# Fitting a minibinder to a probable inosine/xanthosine triphosphatase

A glutamate sits on a helix of the target, a probable inosine/xanthosine triphosphatase, with its negative charge right beside a greasy leucine. Such a mixed surface is a good place to practise choosing side chains.

Target sequence: MPIITVASQNPVKQRASLAAFQRVFPEQAFHARGIDVASGVAEQPMSQHETWQGAVNRAANARAAQPESDYWVGIEGGIEQTALGMSCFAWVQVLGRDARVGCGQTAVFFLPSEVAELVRAGLELGEADDKVFGRINSKQGNGAIGLLTDDAIDRQAYYVQAVIMALVPFKNPQLHWSSPTPAHWVE

Starting minibinder, 63 residues: MTKLERFYAKSAGMSREEFHAYLREQARENGIDVDPDADSSEMVDLVLALRAHLAAADEEDAQ

Computed backbone of the complex, before any changes:
């Protein structure tokens, strides 16, 4: 049974990773587990690039910590102020044993001004959500999607989509993808 | 347009640095003292204070 090591102790990220793998490879059984590893970026990433780098770092650190796994998954939530408003998203990096890499992103949505202004003033997103939507701290980081849609898409479903996107190269081993690296991004 | 709505519209596209400068300008215009070295916690409190101030002014104008 292939082992998926998720670079987070967050049960939502672990369940989303498992669900995504099962949907892409429905004839395999998988085992998912979480570990706590550093992202190497700010706790609240504020750009697409920083968020992507956090996902990359988490997957690599998970691989270093648990080298006997079959897959390593890094999931990093982030935000970015744009001309259209404050965008919210998460990046996913999947590493396989054979050095195959997959990368994907959630759909982007925009935060309301009430939340975005608190974040731009200096508050972390989860705390801004708590202040705007009440004192229930049941949704950390990118939990706003469930609150804002009344669970039309919840946080697990939101992550599942991105993990599936990251699995595209693994579903198509006969095809070849560009390998995004820090050198190509920074160039 | 209400004062609060104008505040949202004016600030919506600003970067974090632009927004902090705008908050300090708005504080001055509304007689709110802000430490030149205000930290993030103080800037968050300023947002909440300005919203309350503008909302109260809008409510008075509507009566």
């Amino acid at each position: 049974m292939p082992i998926i090591t998720v670079a987070s102790q967050n049960p939502v990220k672990q369940r989303a990773s498992l669900a995504a793998f099962q949907r892409v490879f429905p004839e395999q059984a998988f085992h998912a587990r979480g570990i706590d590893v550093a992202s190497g970026v700010a706790e609240q990433p504020m750009s697409q690039h920083e968020t992507w780098q956090g996902a990359v770092n988490r997957a690599a650190n998970a691989r270093a910590a648990q080298p006997e796994s079959d897959y390593w998954v890094g999931i990093e939530g982030g935000i970015e102020q744009t001309a259209l408003g404050m965008s919210c998203f998460a990046w996913v990096q999947v590493l396989g044993r054979d050095a195959r890499v997959g990368c994907g992103q959630t759909a982007v949505f925009f935060l309301p001004s009430e939340v975005a202004e608190l974040v731009r003033a200096g508050l972390e997103l989860g705390e801004a959500d708590d202040k705007v939507f009440g004192r229930i701290n049941s949704k950390q980081g990118n939990g706003a999607i469930g609150l804002l849609t009344d669970d039309a898409i919840d946080r697990q479903a939101y992550y599942v989509q991105a993990v599936i996107m990251a699995l595209v190269p693994f579903k198509n081993p006969q095809l070849h993808w560009s390998s995004p690296t820090p050198a190509h991004w920074v160039e | 347009m209400t004062k609060l709505e104008r505040f949202y519209a004016k600030s919506a596209g600003m970067s974090r640095e632009e927004f902090h400068a705008y908050l300090r300008e708005q504080a001055r215009e509304n007689g709110i003292d802000v430490d030149p070295d205000a930290d993030s916690s103080e800037m968050v409190d300023l947002v909440l204070a300005l919203r309350a101030h503008l909302a109260a002014a809008d409510e008075e104008d509507a009566q």

Every structure and binding outcome here is computed, with no measurement behind it. Each round makes one replacement in the baseline, the best design so far. Try guessing each result before reading on.

## Round 1: S40P

S40P puts proline in place of Ser40 in the binder's third helix. The starting design cannot be placed reliably on the target, so the serine's contacts are unknown. When S40P is introduced, predicted binding is essentially unchanged. The placement remains uncertain, leaving no contacts to interpret, and the baseline stays.

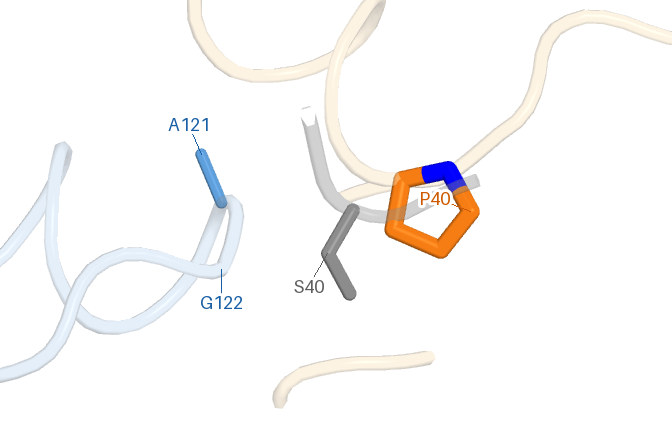
S40P near target Ala121 and Gly122, with the old side chain gray, the new one orange and target residues blue. Here and below, any dashes link polar atoms that lie close in one sampled model; the text follows the consensus of the predictions, so the two can differ.

## Round 2: S40H

S40H gives the same serine position an imidazole ring. Predicted affinity comes out flat. His40 rests against target Gly122, but that contact apparently adds little, and Ser40 is retained.

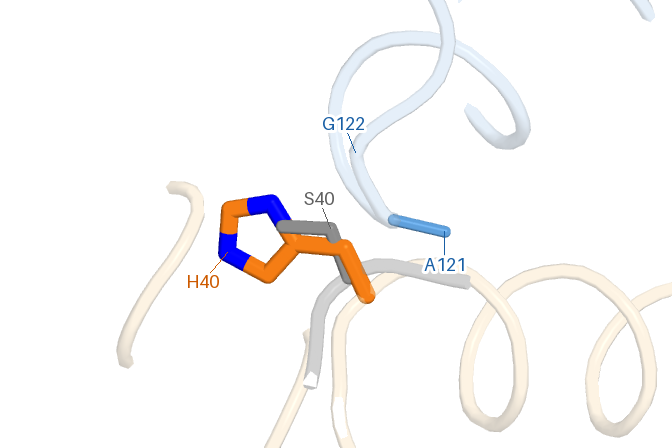
S40H, shown with target Ala121 and Gly122.

## Round 3: Y8H

Y8H exchanges Tyr8 in the binder's first helix, also without known contacts, for histidine. The modelled interface is far better than the baseline's. His8 lies against target Ser113 and hydrogen-bonds to target Glu117. Its compact ring probably positions a donor where the carboxylate can accept it, which the longer tyrosine may not manage. Y8H is carried forward.

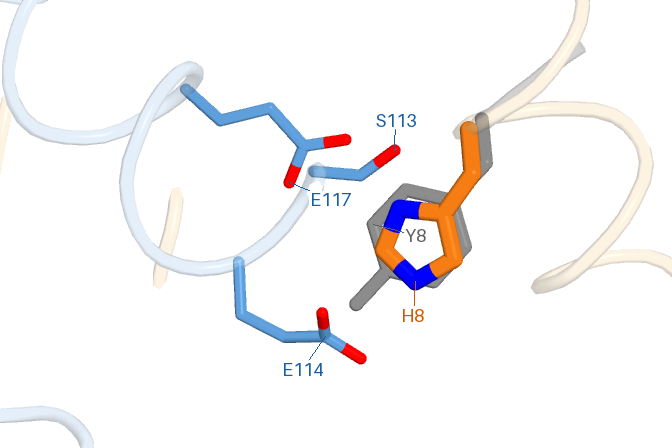
Y8H beside target Ser113, Glu114 and Glu117.

## Round 4: S11D

Binder Ser11, in the first helix, shares a backbone hydrogen bond with target Arg120, and S11D makes the position acidic. The replacement renders the binder less potent in the prediction. Asp11 instead makes a backbone hydrogen bond to target Gln81 and a hydrogen bond to target Ser113, while binder His8 gains contacts with target Ser113 and Glu114. Repulsion from the target's nearby Glu117 may outweigh these additions. Ser11 stays.

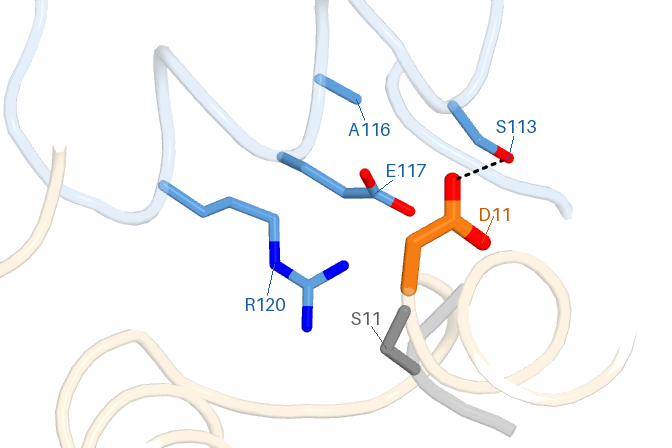
S11D among target Ser113, Ala116, Glu117 and Arg120.

## Round 5: V44Y

Val44, in the binder's third helix, nestles against target Ala121, Gly122 and Leu123. V44Y installs a large aromatic side chain. Versus the baseline, this variant is predicted to be much the weaker binder. Tyr44 reaches target Leu118, Leu123 and Lys131, hydrogen-bonding to the lysine, but binder Arg51 loses its packing against target Glu114. The extra bulk probably shifts the helix, and valine is kept.

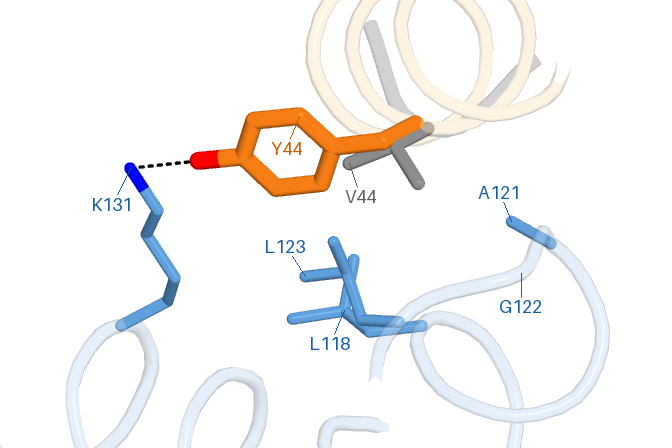
V44Y with target Leu118, Ala121, Gly122, Leu123 and Lys131.

## Round 6: F19V

F19V shrinks Phe19, which extends from the binder's second helix to cover target Glu117 and Arg120. Modelled target engagement is greatly reduced, and the variant has no dependable bound position. The ring likely covers the carbon portions of those charged side chains in a way valine cannot. Phe19 remains.

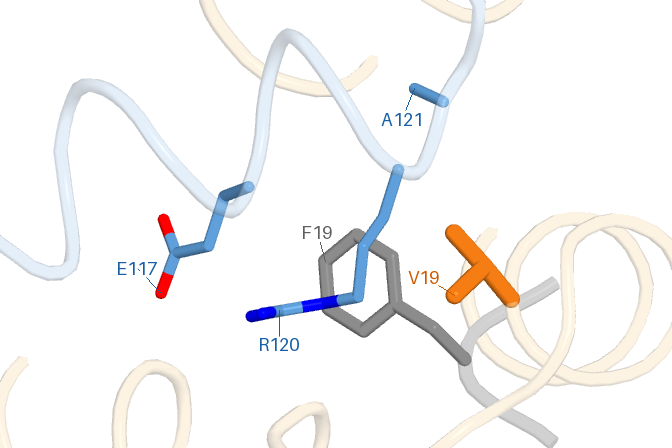
F19V facing target Glu117, Arg120 and Ala121.

## Round 7: M14Q

Met14, in a binder loop, only grazes target Gln81 and Arg120. When M14Q brings in a polar amide, predicted binding is left about the same. Gln14 forms a backbone hydrogen bond with target Gln81, and binder Ser11 gains a hydrogen bond to target Glu117. These bonds may merely repay the cost of displacing water. The baseline is unchanged.

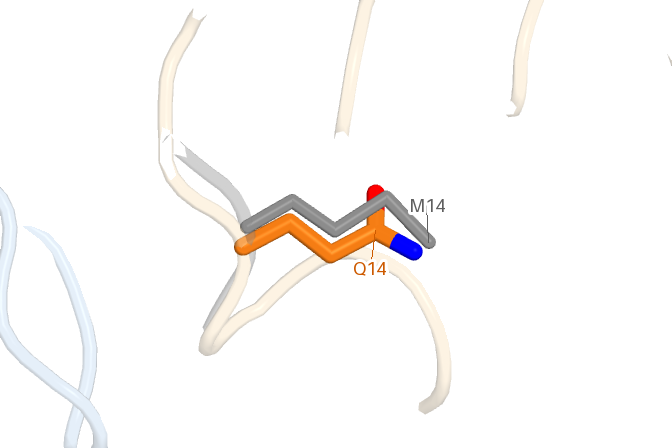
M14Q, with no target residue close enough to be drawn.

## Round 8: R51M

Arg51, in the binder's third helix, leans on target Glu114, hydrogen-bonds to its backbone and forms a salt bridge with target Glu117. R51M substitutes a flexible, uncharged chain. Computed affinity drops sharply. Met51 scarcely reaches either glutamate, although binder His8 and Ser11 gain contacts with target Glu117. Losing both packing and polar bonds probably explains the fall, and the replacement is discarded.

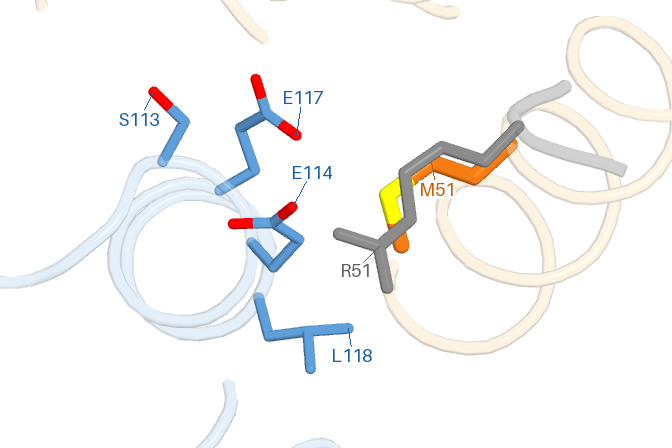
R51M alongside target Ser113, Glu114, Glu117 and Leu118.

## Round 9: V47G

V47G removes the side chain of Val47, in the binder's third helix, which presses against target Leu118. The predicted interface is far worse than the baseline's, with no trustworthy placement. Glycine gives up a hydrophobic contact and may also loosen the helix. Val47 stays.

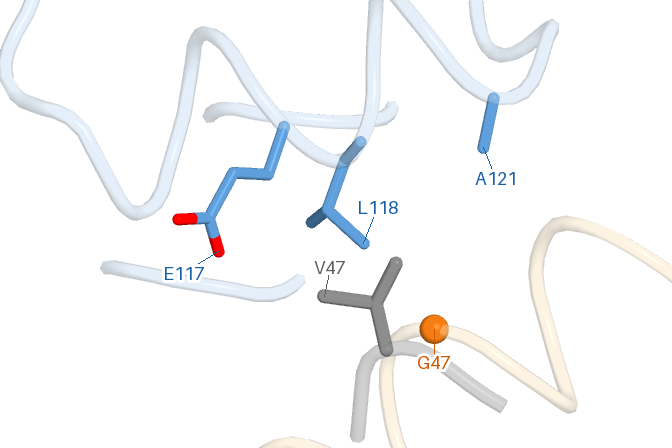
V47G near target Glu117, Leu118 and Ala121.

## Round 10: R51K

R51K preserves the positive charge of binder Arg51, which engages target Glu114 and Glu117. Lysine is predicted to render the binder far less potent. Lys51 keeps the salt bridge to Glu117 but loses the packing and backbone bond with Glu114, suggesting that charge alone is insufficient here. The baseline stands.

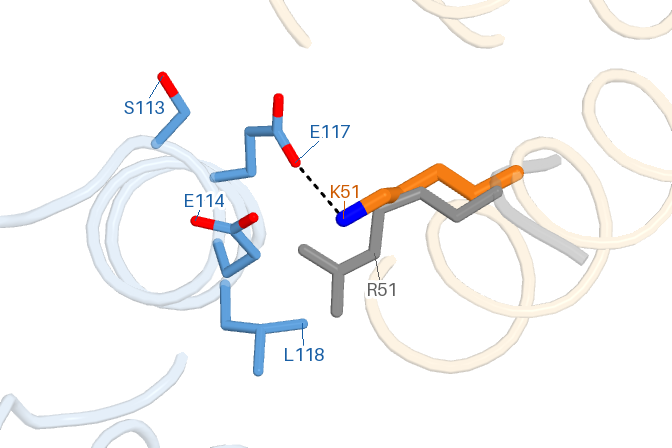
R51K with target Ser113, Glu114, Glu117 and Leu118.

## Round 11: H8L

Binder His8 touches target Ser113 and hydrogen-bonds to target Glu117, and H8L makes it aliphatic. Against the baseline, the variant is expected to bind much more weakly, and its position on the target becomes uncertain. Leucine's side chain cannot hydrogen-bond, which plausibly leaves the carboxylate short of a partner. His8 is retained.

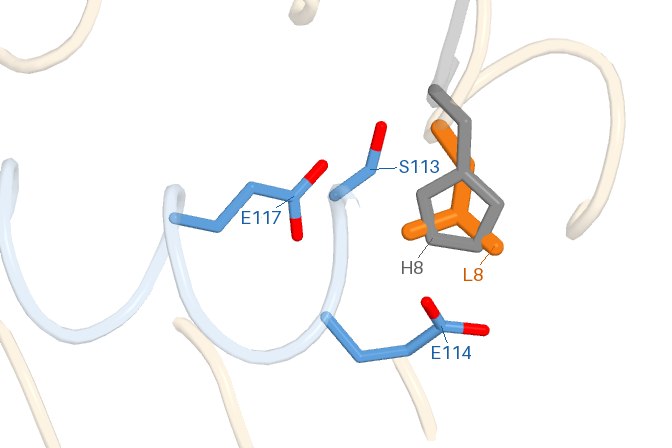
H8L beside target Ser113, Glu114 and Glu117.

## Round 12: R51W

R51W trades binder Arg51, with its hold on target Glu114 and salt bridge to target Glu117, for a neutral indole. Predicted engagement improves relative to the baseline. Trp51 lies across target Glu114 and Leu118 and hydrogen-bonds to Glu117, as binder Ser11 now does too. Tryptophan seems to preserve arginine's pairing of packing with a donor while adding hydrophobic contact. R51W joins the baseline.

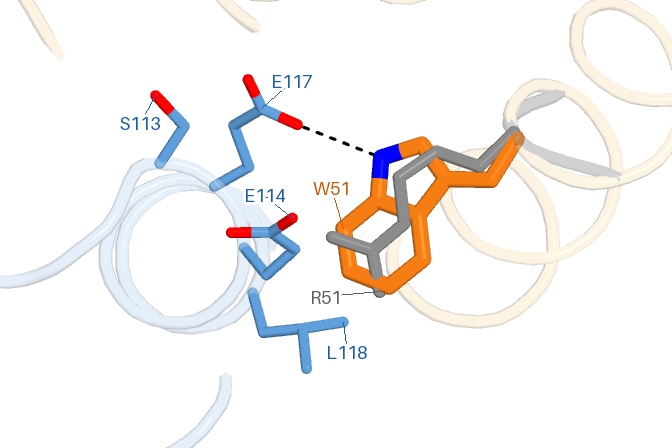
R51W alongside target Ser113, Glu114, Glu117 and Leu118.

## Round 13: F19L

F19L offers a hydrophobic side chain larger than valine where binder Phe19 covers target Glu117 and Arg120. When it enters the baseline, predicted binding is greatly weakened, and no reliable bound arrangement emerges. Together with the valine result, this points to a need for the ring's reach or flat face. Phenylalanine stays.

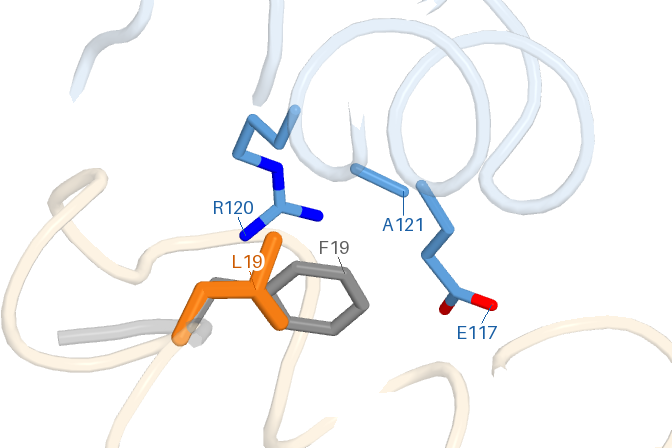
F19L, laid onto the earlier design's pose, with target Glu117, Arg120 and Ala121.

## Round 14: H8F

H8F puts a nonpolar ring where binder His8 meets target Ser113 and bonds to target Glu117. Computed affinity goes steeply down. Phe8 contacts target Ser113, Glu114 and Glu117, and binder Trp51 gains packing against Glu117, but the histidine's hydrogen bond is gone. Additional packing apparently cannot make up for it, so His8 remains.

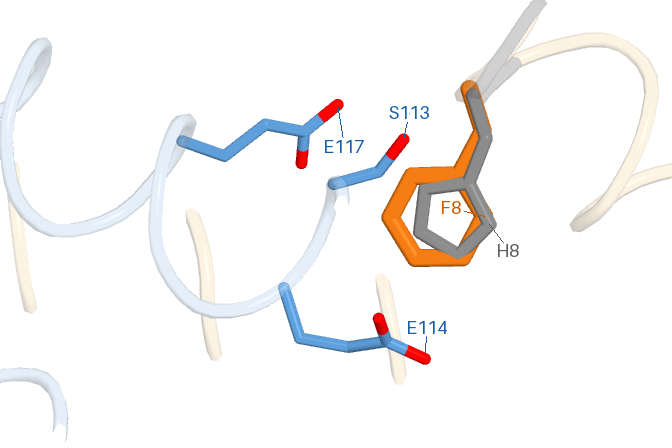
H8F near target Ser113, Glu114 and Glu117.

## Round 15: W51F

Binder Trp51 spans target Glu114 and Leu118 and donates a hydrogen bond to target Glu117. W51F substitutes a smaller ring without nitrogen. The modelled interface is much poorer than the baseline's. Phe51 touches both glutamates but lacks the hydrogen bond and the leucine contact, and either loss could be responsible. Trp51 is kept.

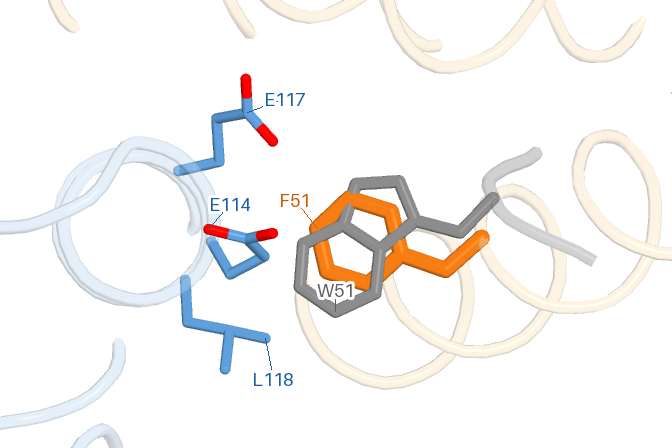
W51F facing target Glu114, Glu117 and Leu118.

## Round 16: R16K

Arg16, in the binder's second helix, brushes target Arg120, Ala121 and Gly122. R16K conserves its charge and leaves the binder neither more nor less potent in the prediction. Lys16 just skims target Arg120, so the swap probably disturbs little of value. Arg16 stays.

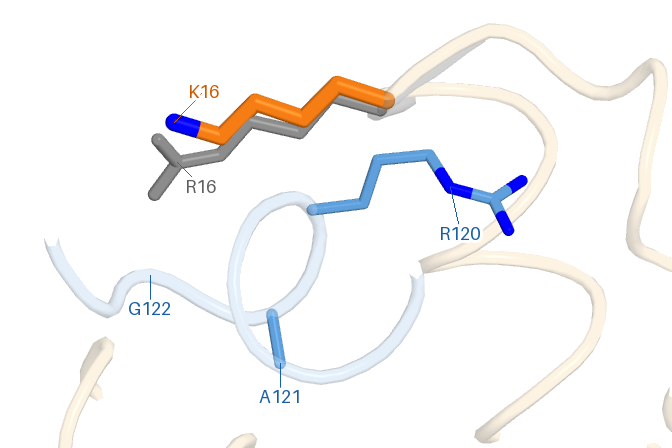
R16K with target Arg120, Ala121 and Gly122.

## Round 17: H20L

His20, in the binder's second helix, hydrogen-bonds to the backbone of target Arg120 and Ala121 and rests on the alanine. H20L makes it nonpolar. Versus the baseline, the variant is predicted to be the stronger binder. Leu20 hardly meets those residues, but binder Met14 gains a backbone hydrogen bond to target Gln81, and binder Arg16 settles against target Arg120. The benefit may be indirect, through better seating or leucine's preference for helices. H20L is carried forward.

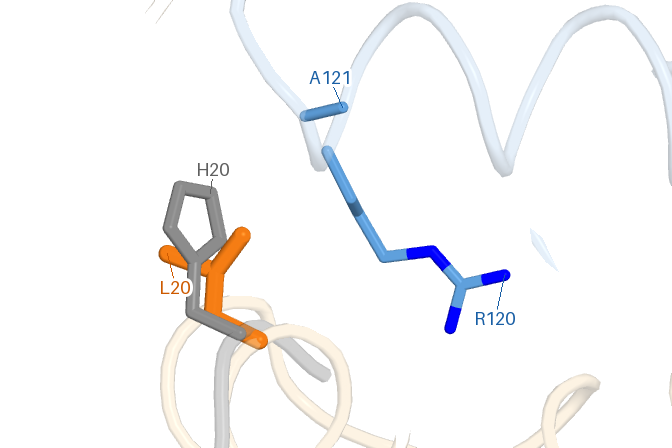
H20L beside target Arg120 and Ala121.

## Round 18: S11N

Binder Ser11 now hydrogen-bonds to target Glu117 and keeps its backbone bond with target Arg120. S11N introduces a neutral amide. Modelled engagement is comparable to the baseline's. Asn11 retains those bonds, adds another to Arg120 and leans on Glu117; the contacts do not explain why this brings no gain. Its contrast with the similarly sized aspartate suggests that charge was the earlier problem. Ser11 stays.

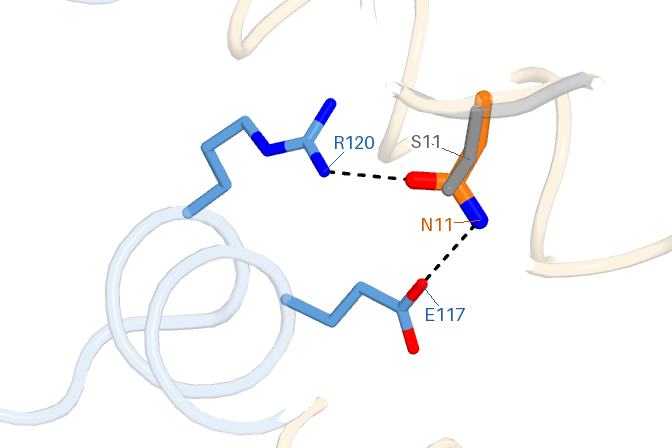
S11N with target Glu117 and Arg120.

## The resulting design

The best design carries Y8H, H20L and R51W. It is predicted to bind far better than the start, with a confidently modelled interface.

Final sequence: MTKLERFHAKSAGMSREEFLAYLREQARENGIDVDPDADSSEMVDLVLALWAHLAAADEEDAQ

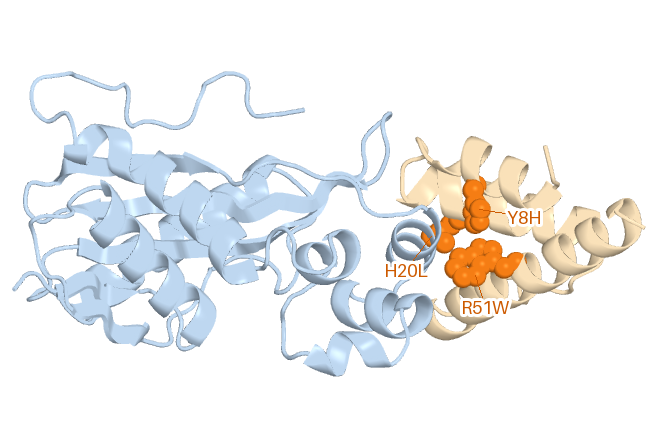
The whole final complex, with the target pale blue, the binder pale orange and the side chains changed by Y8H, H20L and R51W as orange spheres.

## What this target wants from a binder

The predictions favor surrounding target Glu117 with hydrogen-bond donors and close packing. Binder His8, Ser11 and Trp51 bond to it, while Phe7 and Phe19 lie against it. Position 8 does best with histidine's compact polar ring, well ahead of tyrosine, leucine and phenylalanine. Position 51 favors a side chain that both covers target Glu114 and bonds to Glu117. Arginine and tryptophan do both, and tryptophan also reaches target Leu118.

Beside this polar centre, the models favor closely fitted hydrophobic groups. Binder Phe19 spans target Glu117 and Arg120, binder Val47 and Leu48 meet target Leu118, and binder Val44 fits against target Ala121, Gly122 and Leu123. The roles of Phe7 and Leu48 rest on modelled contacts alone, as neither is varied.

At the edge, binder Ala12 and Met14 make backbone hydrogen bonds to target Gln81, and leucine is preferred to histidine at binder position 20. The replacements tried at positions 14 and 16 matter little, as do those at 40, though the latter are tested only before the binder has a reliable placement.

The predictions argue against negative charge at binder position 11, tyrosine's bulk at 44, glycine at 47, smaller aliphatic groups at 19, lysine at 51, and side chains without a donor at 8 or 51.